Side-chain substitutions in a nanobody against a GIY-YIG protein

The target is a GIY-YIG domain-containing protein from Pseudomonadota.

Target sequence: MWHLYLLECKGGAYYAGITNNLDARFKAHLDGKGAKFTRANPPLKVLVSKQYANRSEASIAEAQLKRLPRSEKLAFFER

Starting nanobody, numbered sequentially along the chain: QWQLVESGGGLVQAGGSLRLSCTASGFTIRPSMMGWYRQTAGNEREWVAFINTRGGTNYADSVKGRFTISRDNAKNTVYLQMNSLKPEDTAVYYCAALRVSSGRLETYWGQGTPVTVSS

Backbone model:
């Protein structure tokens, strides 16, 4: 089971990623081990996440999400 | 049941120093990223500093070099040492704890401690 997730980070920036274990991935972000961006801009809130059947489908969705302007990213998770 | 309690606020002259403390009860701070925010009347809470679970720190540009965040997990306490205080540092200071719970980040807030810096 794979998840696409969207974080609100320090300064209001959004960070998107995929994982097969939300708790482990979010803990890595809080520990400063997740990504360079979230080490410099710690996550503050999980805005939304969505399940996908496999990694390939989650990766496709991630690419689509990353191309959207900030104002449209939350709506992506609705459909 | 759980609580974050800030202390150490007060009135100080510009150029002075204060040390804020925030002690947790009902949970341990070890697995949490800890932070300080501040708020002036009519404005949103402004991020000031974070310290991650491994001791790595981040500061807002407006306080960098003047403020130091630290943690003492054994005392279940996080600190903010504020040096070279300016009138624009006047605010209510809030402690925050961020931790993972069931696929979410939960933020626990303290009640706040007021700091006034007079010129």
């Amino acid at each position: 089971m794979w998840h696409l997730y969207l974080l609100e980070c320090k300064g209001g920036a959004y960070y998107a990623g995929i994982t097969n274990n939300l708790d482990a991935r979010f803990k890595a972000h809080l520990d400063g081990k997740g990504a360079k961006f979230t080490r410099a801009n710690p996550p503050l809130k999980v805005l939304v996440s969505k399940q996908y059947a496999n990694r390939s489908e989650a990766s496709i969705a991630e690419a689509q999400l990353k191309r959207l302007p900030r104002s449209e990213k939350l709506a992506f998770f609705e459909r | 049941q759980w609580q974050l309690v800030e202390s150490g606020g007060g009135l100080v002259q510009a150029g002075g120093s204060l040390r804020l403390s925030c002690t947790a009860s009902g949970f341990t701070i070890r697995p949490s990223m800890m932070g300080w925010y501040r708020q002036t009347a009519g404005n949103e809470r402004e991020w000031v500093a974070f310290i991650n679970t491994r001791g790595g720190t981040n500061y807002a540009d407006s306080v960098k070099g003047r403020f130091t965040i630290s943690r003492d997990n054994a005392k279940n306490t996080v600190y903010l040492q504020m040096n070279s205080l300016k009138p624009e540092d006047t605010a209510v200071y809030y402690c925050a704890a961020l931790r993972v719970s069931s696929g979410r980040l939960e933020t626990y807030w303290g009640q706040g401690t007021p700091v006034t810096v007079s010129s």

All structures and binding outcomes described here are computer predictions, not measurements.

Variant 1. N52T+V100P+S102R is predicted to impair binding severely relative to the starting design, which remains the reference. Binder Asn52 originally rests against target Asp31, and binder Val100 against the target's helical residues Asp23, Phe26, Lys27 and Leu30. The variant cannot be placed reliably. Proline may distort the CDR3 loop, but its effect cannot be separated from the other substitutions.

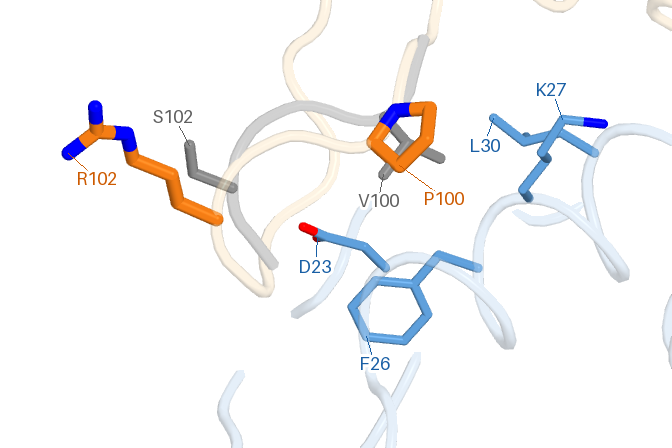
V100P and S102R beside target Asp23, Phe26, Lys27 and Leu30, with old side chains in gray, new ones in orange and target residues in blue. Here and below, any dashes link polar atoms that lie close in one sampled model; a bond that most other predictions lack is treated as absent in the text.

Variant 2. With R104T, computed binding goes up, and this design becomes the reference. Arginine and threonine at this CDR3 position both only graze target Asp23, Phe26 and Val46, while binder Leu98 gains contact with target Leu30. The shorter side chain may let the loop settle better, although the contacts at position 104 do not explain the gain.

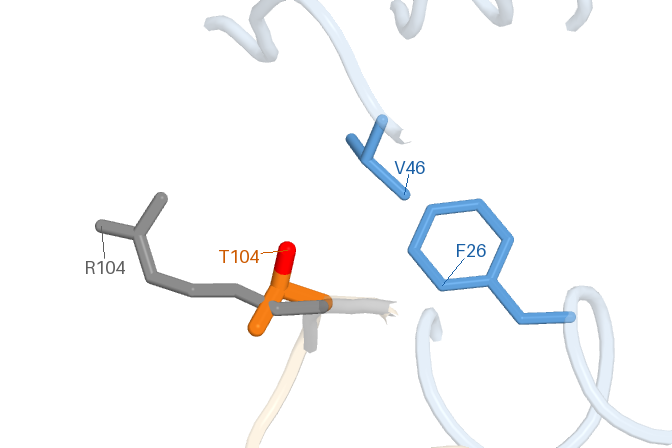
R104T near target Phe26 and Val46.

Variant 3. L98E is predicted to diminish binding greatly. In the reference, Leu98 of CDR3 lies against target Leu30 and Leu44; with glutamate, no dependable complex emerges. A likely reason is that a carboxylate must shed water to approach these leucines, which offer no compensating charge.

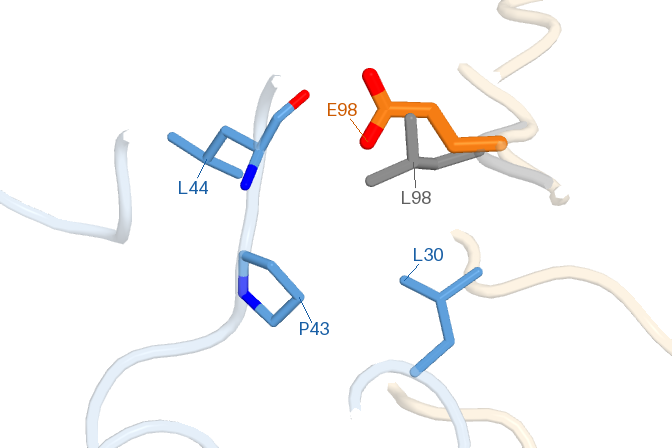
L98E, superimposed on the reference pose, with target Leu30, Pro43 and Leu44.

Variant 4. For F50E+S102G+T104E, predicted binding is sharply reduced. Phe50 of CDR2 covers target Pro42 and Leu44 in the reference, whereas binder Ser102 and Thr104 make only glancing contact. The new binding geometry is uncertain. Replacing an aromatic ring with a charge on a nonpolar surface is a plausible cause, though the CDR3 changes may contribute.

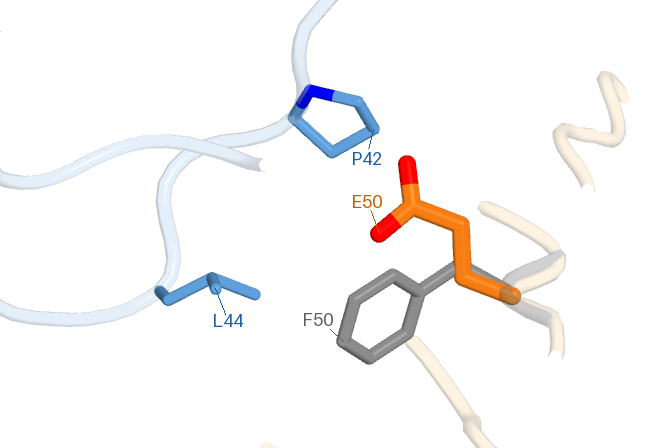
F50E, overlaid on the reference pose, with target Pro42 and Leu44.

Variant 5. T104W is predicted to impair binding. Where the binder's threonine only brushes the target, tryptophan lies against target Val46 and Val48. The added contact does not account for the loss, but fitting a bulky indole ring may carry a cost for the rest of the loop.

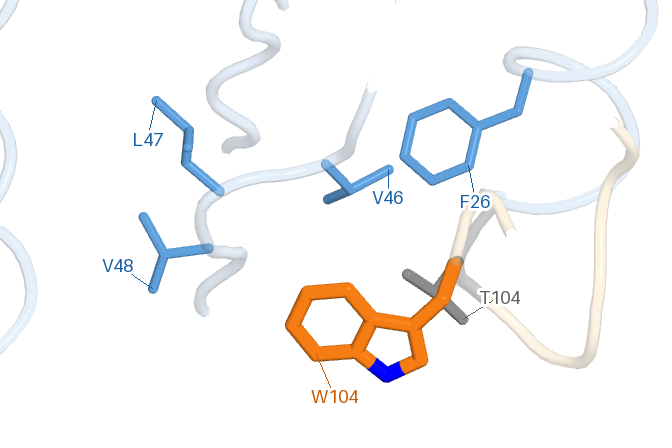
T104W with target Phe26, Val46, Leu47 and Val48.

Variant 6. S32A+M33G+L98I is predicted to boost binding, and all three substitutions join Thr104 in the reference. In CDR1, position 32 has no lasting target contact before or after, while Gly33 gives up methionine's packing against target Leu30 and Pro42. Binder Ile98 still meets target Leu30 and Leu44. Elsewhere, binder Thr53 gains packing and a backbone-to-backbone hydrogen bond with target Leu30, and binder Thr107 gains a hydrogen bond to the backbone of target Leu44. Binder Phe50 and Asn58 lose contact with target Leu44 and Pro42, respectively. The interface appears to readjust, and no single substitution can take the credit.

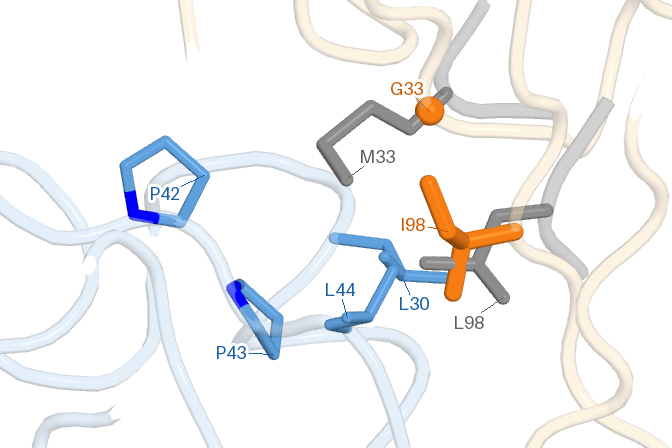
L98I and M33G with target Leu30, Pro42, Pro43 and Leu44.

Variant 7. With P31G+G33A+T104R, computed binding goes down steeply. In CDR1, Gly31 loses proline's faint contact with target Leu30, while Ala33 rests against that leucine. Binder Thr104 now sits against target Val46 in the reference, and arginine only skims it; binder Trp109 also leaves target Leu44. Given variant 2, the return of arginine is a reasonable suspect, but it is not isolated here.

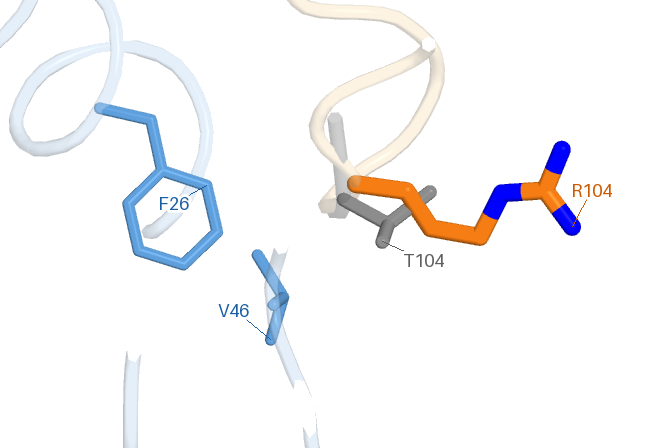
T104R beside target Phe26 and Val46.

Variant 8. T104V is predicted to be very harmful to binding. The binder's threonine contacts target Val46, yet valine, nearly identical in shape, yields no reliable placement. Because the exchange replaces a hydroxyl with a methyl group, polarity may matter here. No hydrogen bond from that hydroxyl to the target is evident, so the contacts leave the loss unexplained.

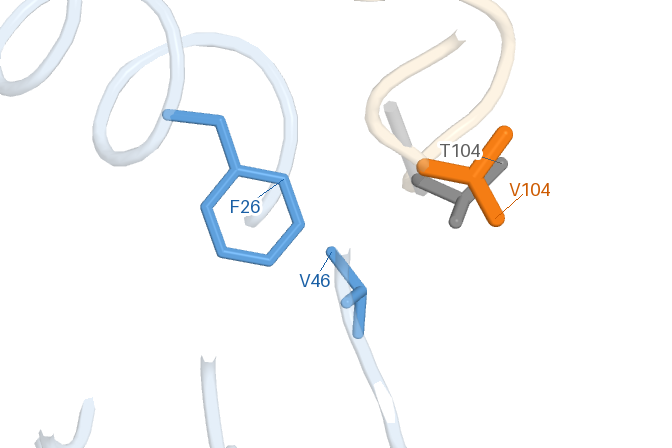
T104V near target Phe26 and Val46.

Variant 9. P31G+S102R+T107E is predicted to diminish binding. Thr107 of CDR3 hydrogen-bonds to the backbone of target Leu44, whereas glutamate only grazes target Leu44 and Lys45. Binder position 31 loses its light touch on target Leu30, binder Trp109 parts from target Leu44, and binder Arg102, like serine, hardly meets target Asp23. The missing hydrogen bond is one plausible cause among these changes.

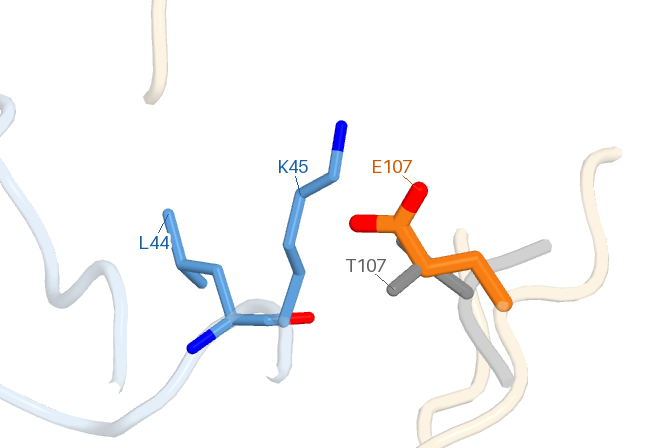
T107E beside target Leu44 and Lys45.

Variant 10. With N52Q+T53S+G103H, predicted binding is greatly reduced. In CDR2, Gln52 reaches target Gly32 as well as Asp31. Binder Ser53 keeps the hydrogen bond to target Asp31 but loses threonine's packing and backbone bond with target Leu30. His103 of CDR3 retains a backbone hydrogen bond to target Asp23 and adds contact with target Leu22. The looser hold on Leu30, or strain from replacing a flexible glycine, may outweigh the additions.

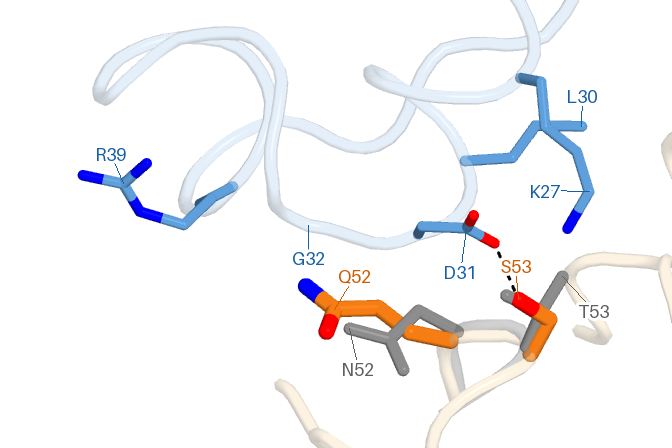
N52Q and T53S with target Lys27, Leu30, Asp31, Gly32 and Arg39.

Variant 11. I98T leaves predicted binding essentially unchanged, and the reference keeps Ile98. Threonine meets the same target residues, Leu30 and Leu44. Both side chains branch at the beta carbon, suggesting that a compact shape allows this site to tolerate a neutral hydroxyl.

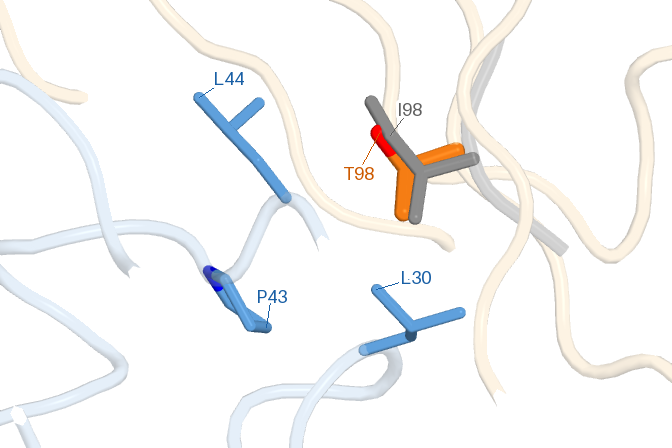
I98T with target Leu30, Pro43 and Leu44.

Variant 12. F50V is predicted to impair binding severely. The binder's phenylalanine lies against target Pro42, and the valine variant has no trustworthy binding pose. Aromatic rings pair well with proline rings, and valine, although hydrophobic, probably lacks the reach and flat face to do the same job.

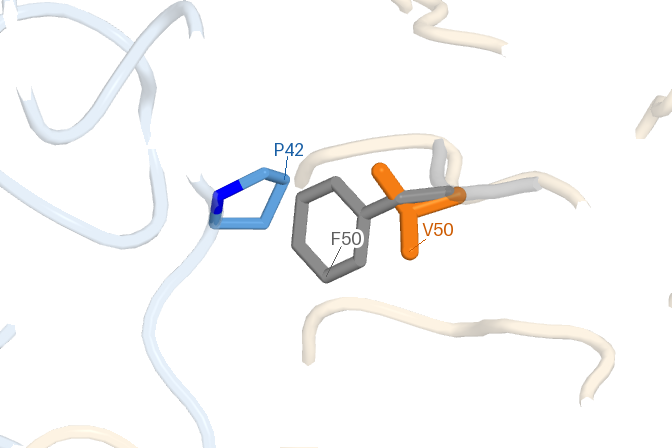
F50V, superimposed on the reference pose, beside target Pro42.

Variant 13. For R99Y+G103L+L105N, computed binding goes down sharply. In the reference CDR3, Arg99 skims target Leu30, Gly103 bonds through its backbone to target Asp23, and Leu105 nestles against target Leu30, Lys45 and Val46. The variant's contacts cannot be assigned with confidence. Lost hydrophobic packing and a more crowded loop could both contribute.

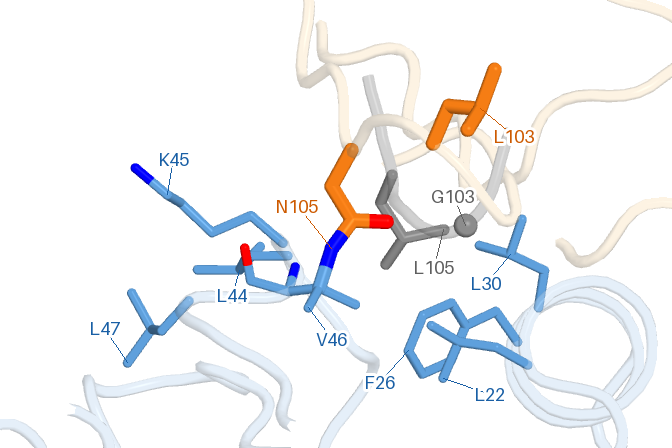
L105N and G103L with target Leu22, Phe26, Leu30, Lys45 and Val46.

Variant 14. L105E is predicted to be highly harmful to binding. The binder's leucine bridges Leu30 in a target helix and Lys45 and Val46 in a target strand; glutamate gives no convincing complex. Any attraction to the lysine seems insufficient to pay for burying a charge among nonpolar groups.

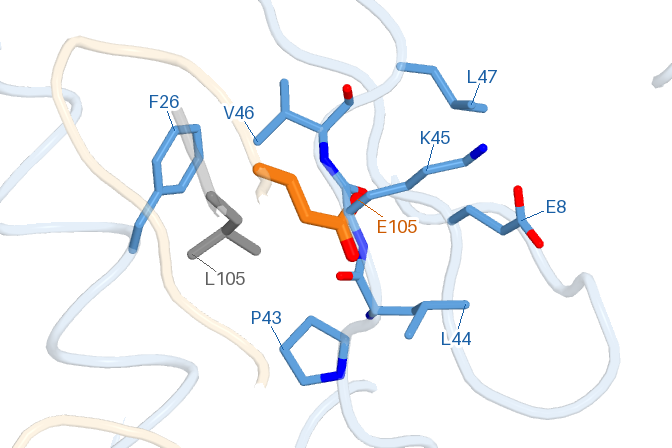
L105E, overlaid on the reference pose, with target Phe26, Pro43, Lys45 and Val46.

Variant 15. G33A is predicted to be harmless but brings no clear gain, so Gly33 stays in the reference. Both residues make only marginal contact with target Leu30, and one methyl group apparently changes little. This also suggests that Ala33 alone does not explain the loss in variant 7.

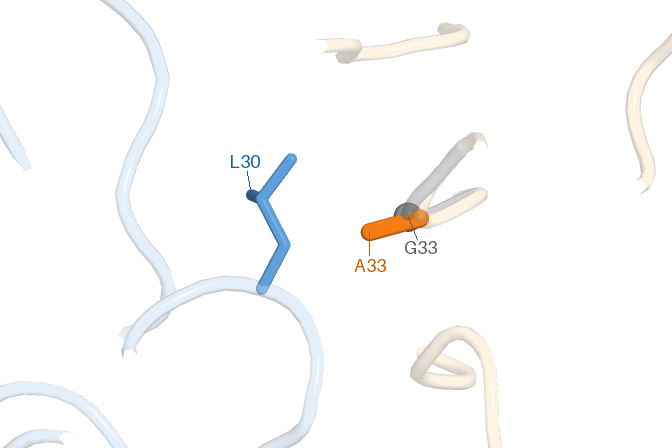
G33A beside target Leu30.

Variant 16. With L105S, predicted binding is strongly reduced. Serine removes the branched hydrocarbon that meets target Leu30, Lys45 and Val46, and the binder's placement becomes uncertain. Since a neutral residue also fares badly, the loss of leucine's nonpolar bulk is the simplest explanation common to serine, glutamate and asparagine here.

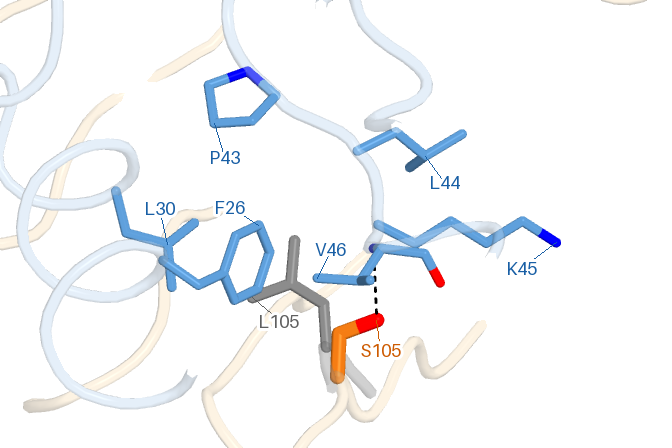
L105S with target Phe26, Leu30, Lys45 and Val46.

Variant 17. G33M is predicted to improve binding and is carried into the reference. Methionine, the starting residue at this position, spans target Leu30 and Pro42, where glycine scarcely reaches the leucine. Binder Phe50 regains target Leu44, and binder Leu105 adds target Pro43. In exchange, binder Thr53 and Ile98 lose their packing against target Leu30, and Thr53 its backbone bond to it. Filling the space with a long nonpolar chain appears to be worth these losses, so the gain in variant 6 probably does not stem from removing methionine.

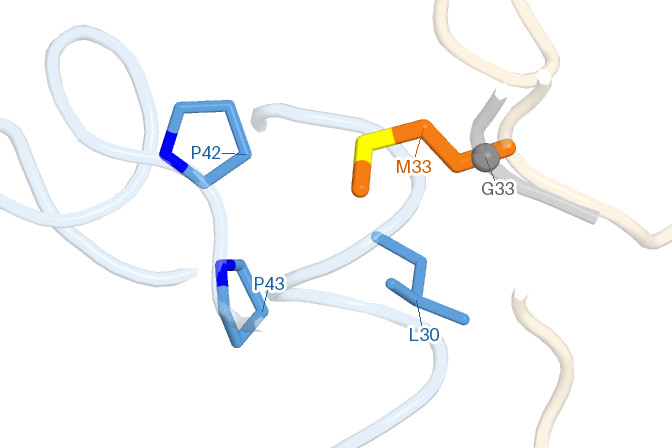
G33M with target Leu30, Pro42 and Pro43.

Variant 18. I98Y is predicted to diminish binding drastically. Binder Ile98 rests against target Leu44, while tyrosine gives no well-defined complex. With leucine, isoleucine and threonine all accommodated here, the rigid aromatic ring is probably too large.

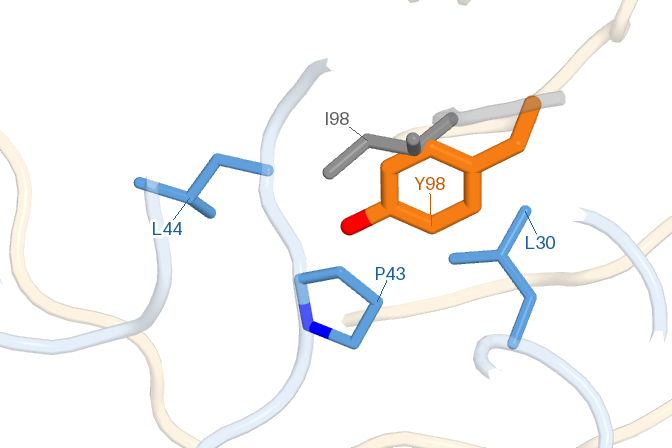
I98Y with target Leu30, Pro43 and Leu44.

The best design overall is variant 17. It differs from the start by S32A+L98I+R104T, its predicted binding is greatly improved, and its interface is modelled with confidence.

Final sequence: QWQLVESGGGLVQAGGSLRLSCTASGFTIRPAMMGWYRQTAGNEREWVAFINTRGGTNYADSVKGRFTISRDNAKNTVYLQMNSLKPEDTAVYYCAAIRVSSGTLETYWGQGTPVTVSS

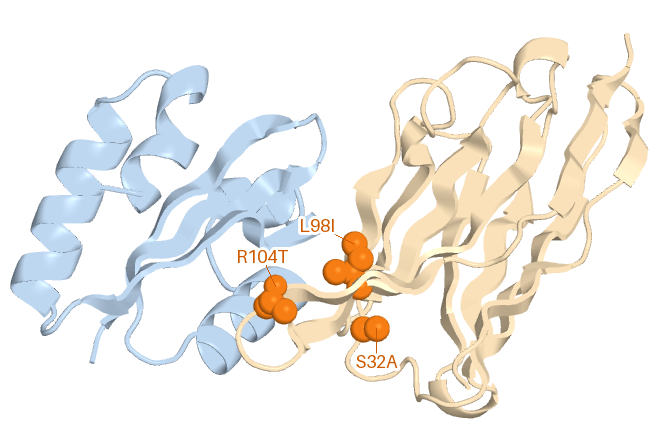
The final complex, with the target in pale blue, the binder in pale orange and side chains that differ from the start as orange spheres.

The predictions favor a binder that covers the target's nonpolar surface from Phe26 and Leu30 across to Pro42, Pro43, Leu44 and Val46. On the nanobody, this means a long, flexible methionine at 33, an aromatic ring at 50, a leucine at 105 and a compact, uncharged residue such as isoleucine at 98. Binder Val100, never varied alone, lies along the target helix. At binder position 104, beside target Val46, threonine is preferred to arginine, tryptophan and even valine.

Around this core, the favored design keeps hydrogen bonds from binder Thr53 to target Asp31 and from the backbone of binder Gly103 to target Asp23, although these positions are changed only in combinations. Binder Asn52 and Arg54 also flank target Asp31, and framework Trp47 meets target Lys10.

The predictions argue against acidic side chains in the nonpolar core, a small polar residue at 105, a short side chain at 50 and large rings at 98 or 104. Matching each site in size and polarity appears to count for more than adding contacts.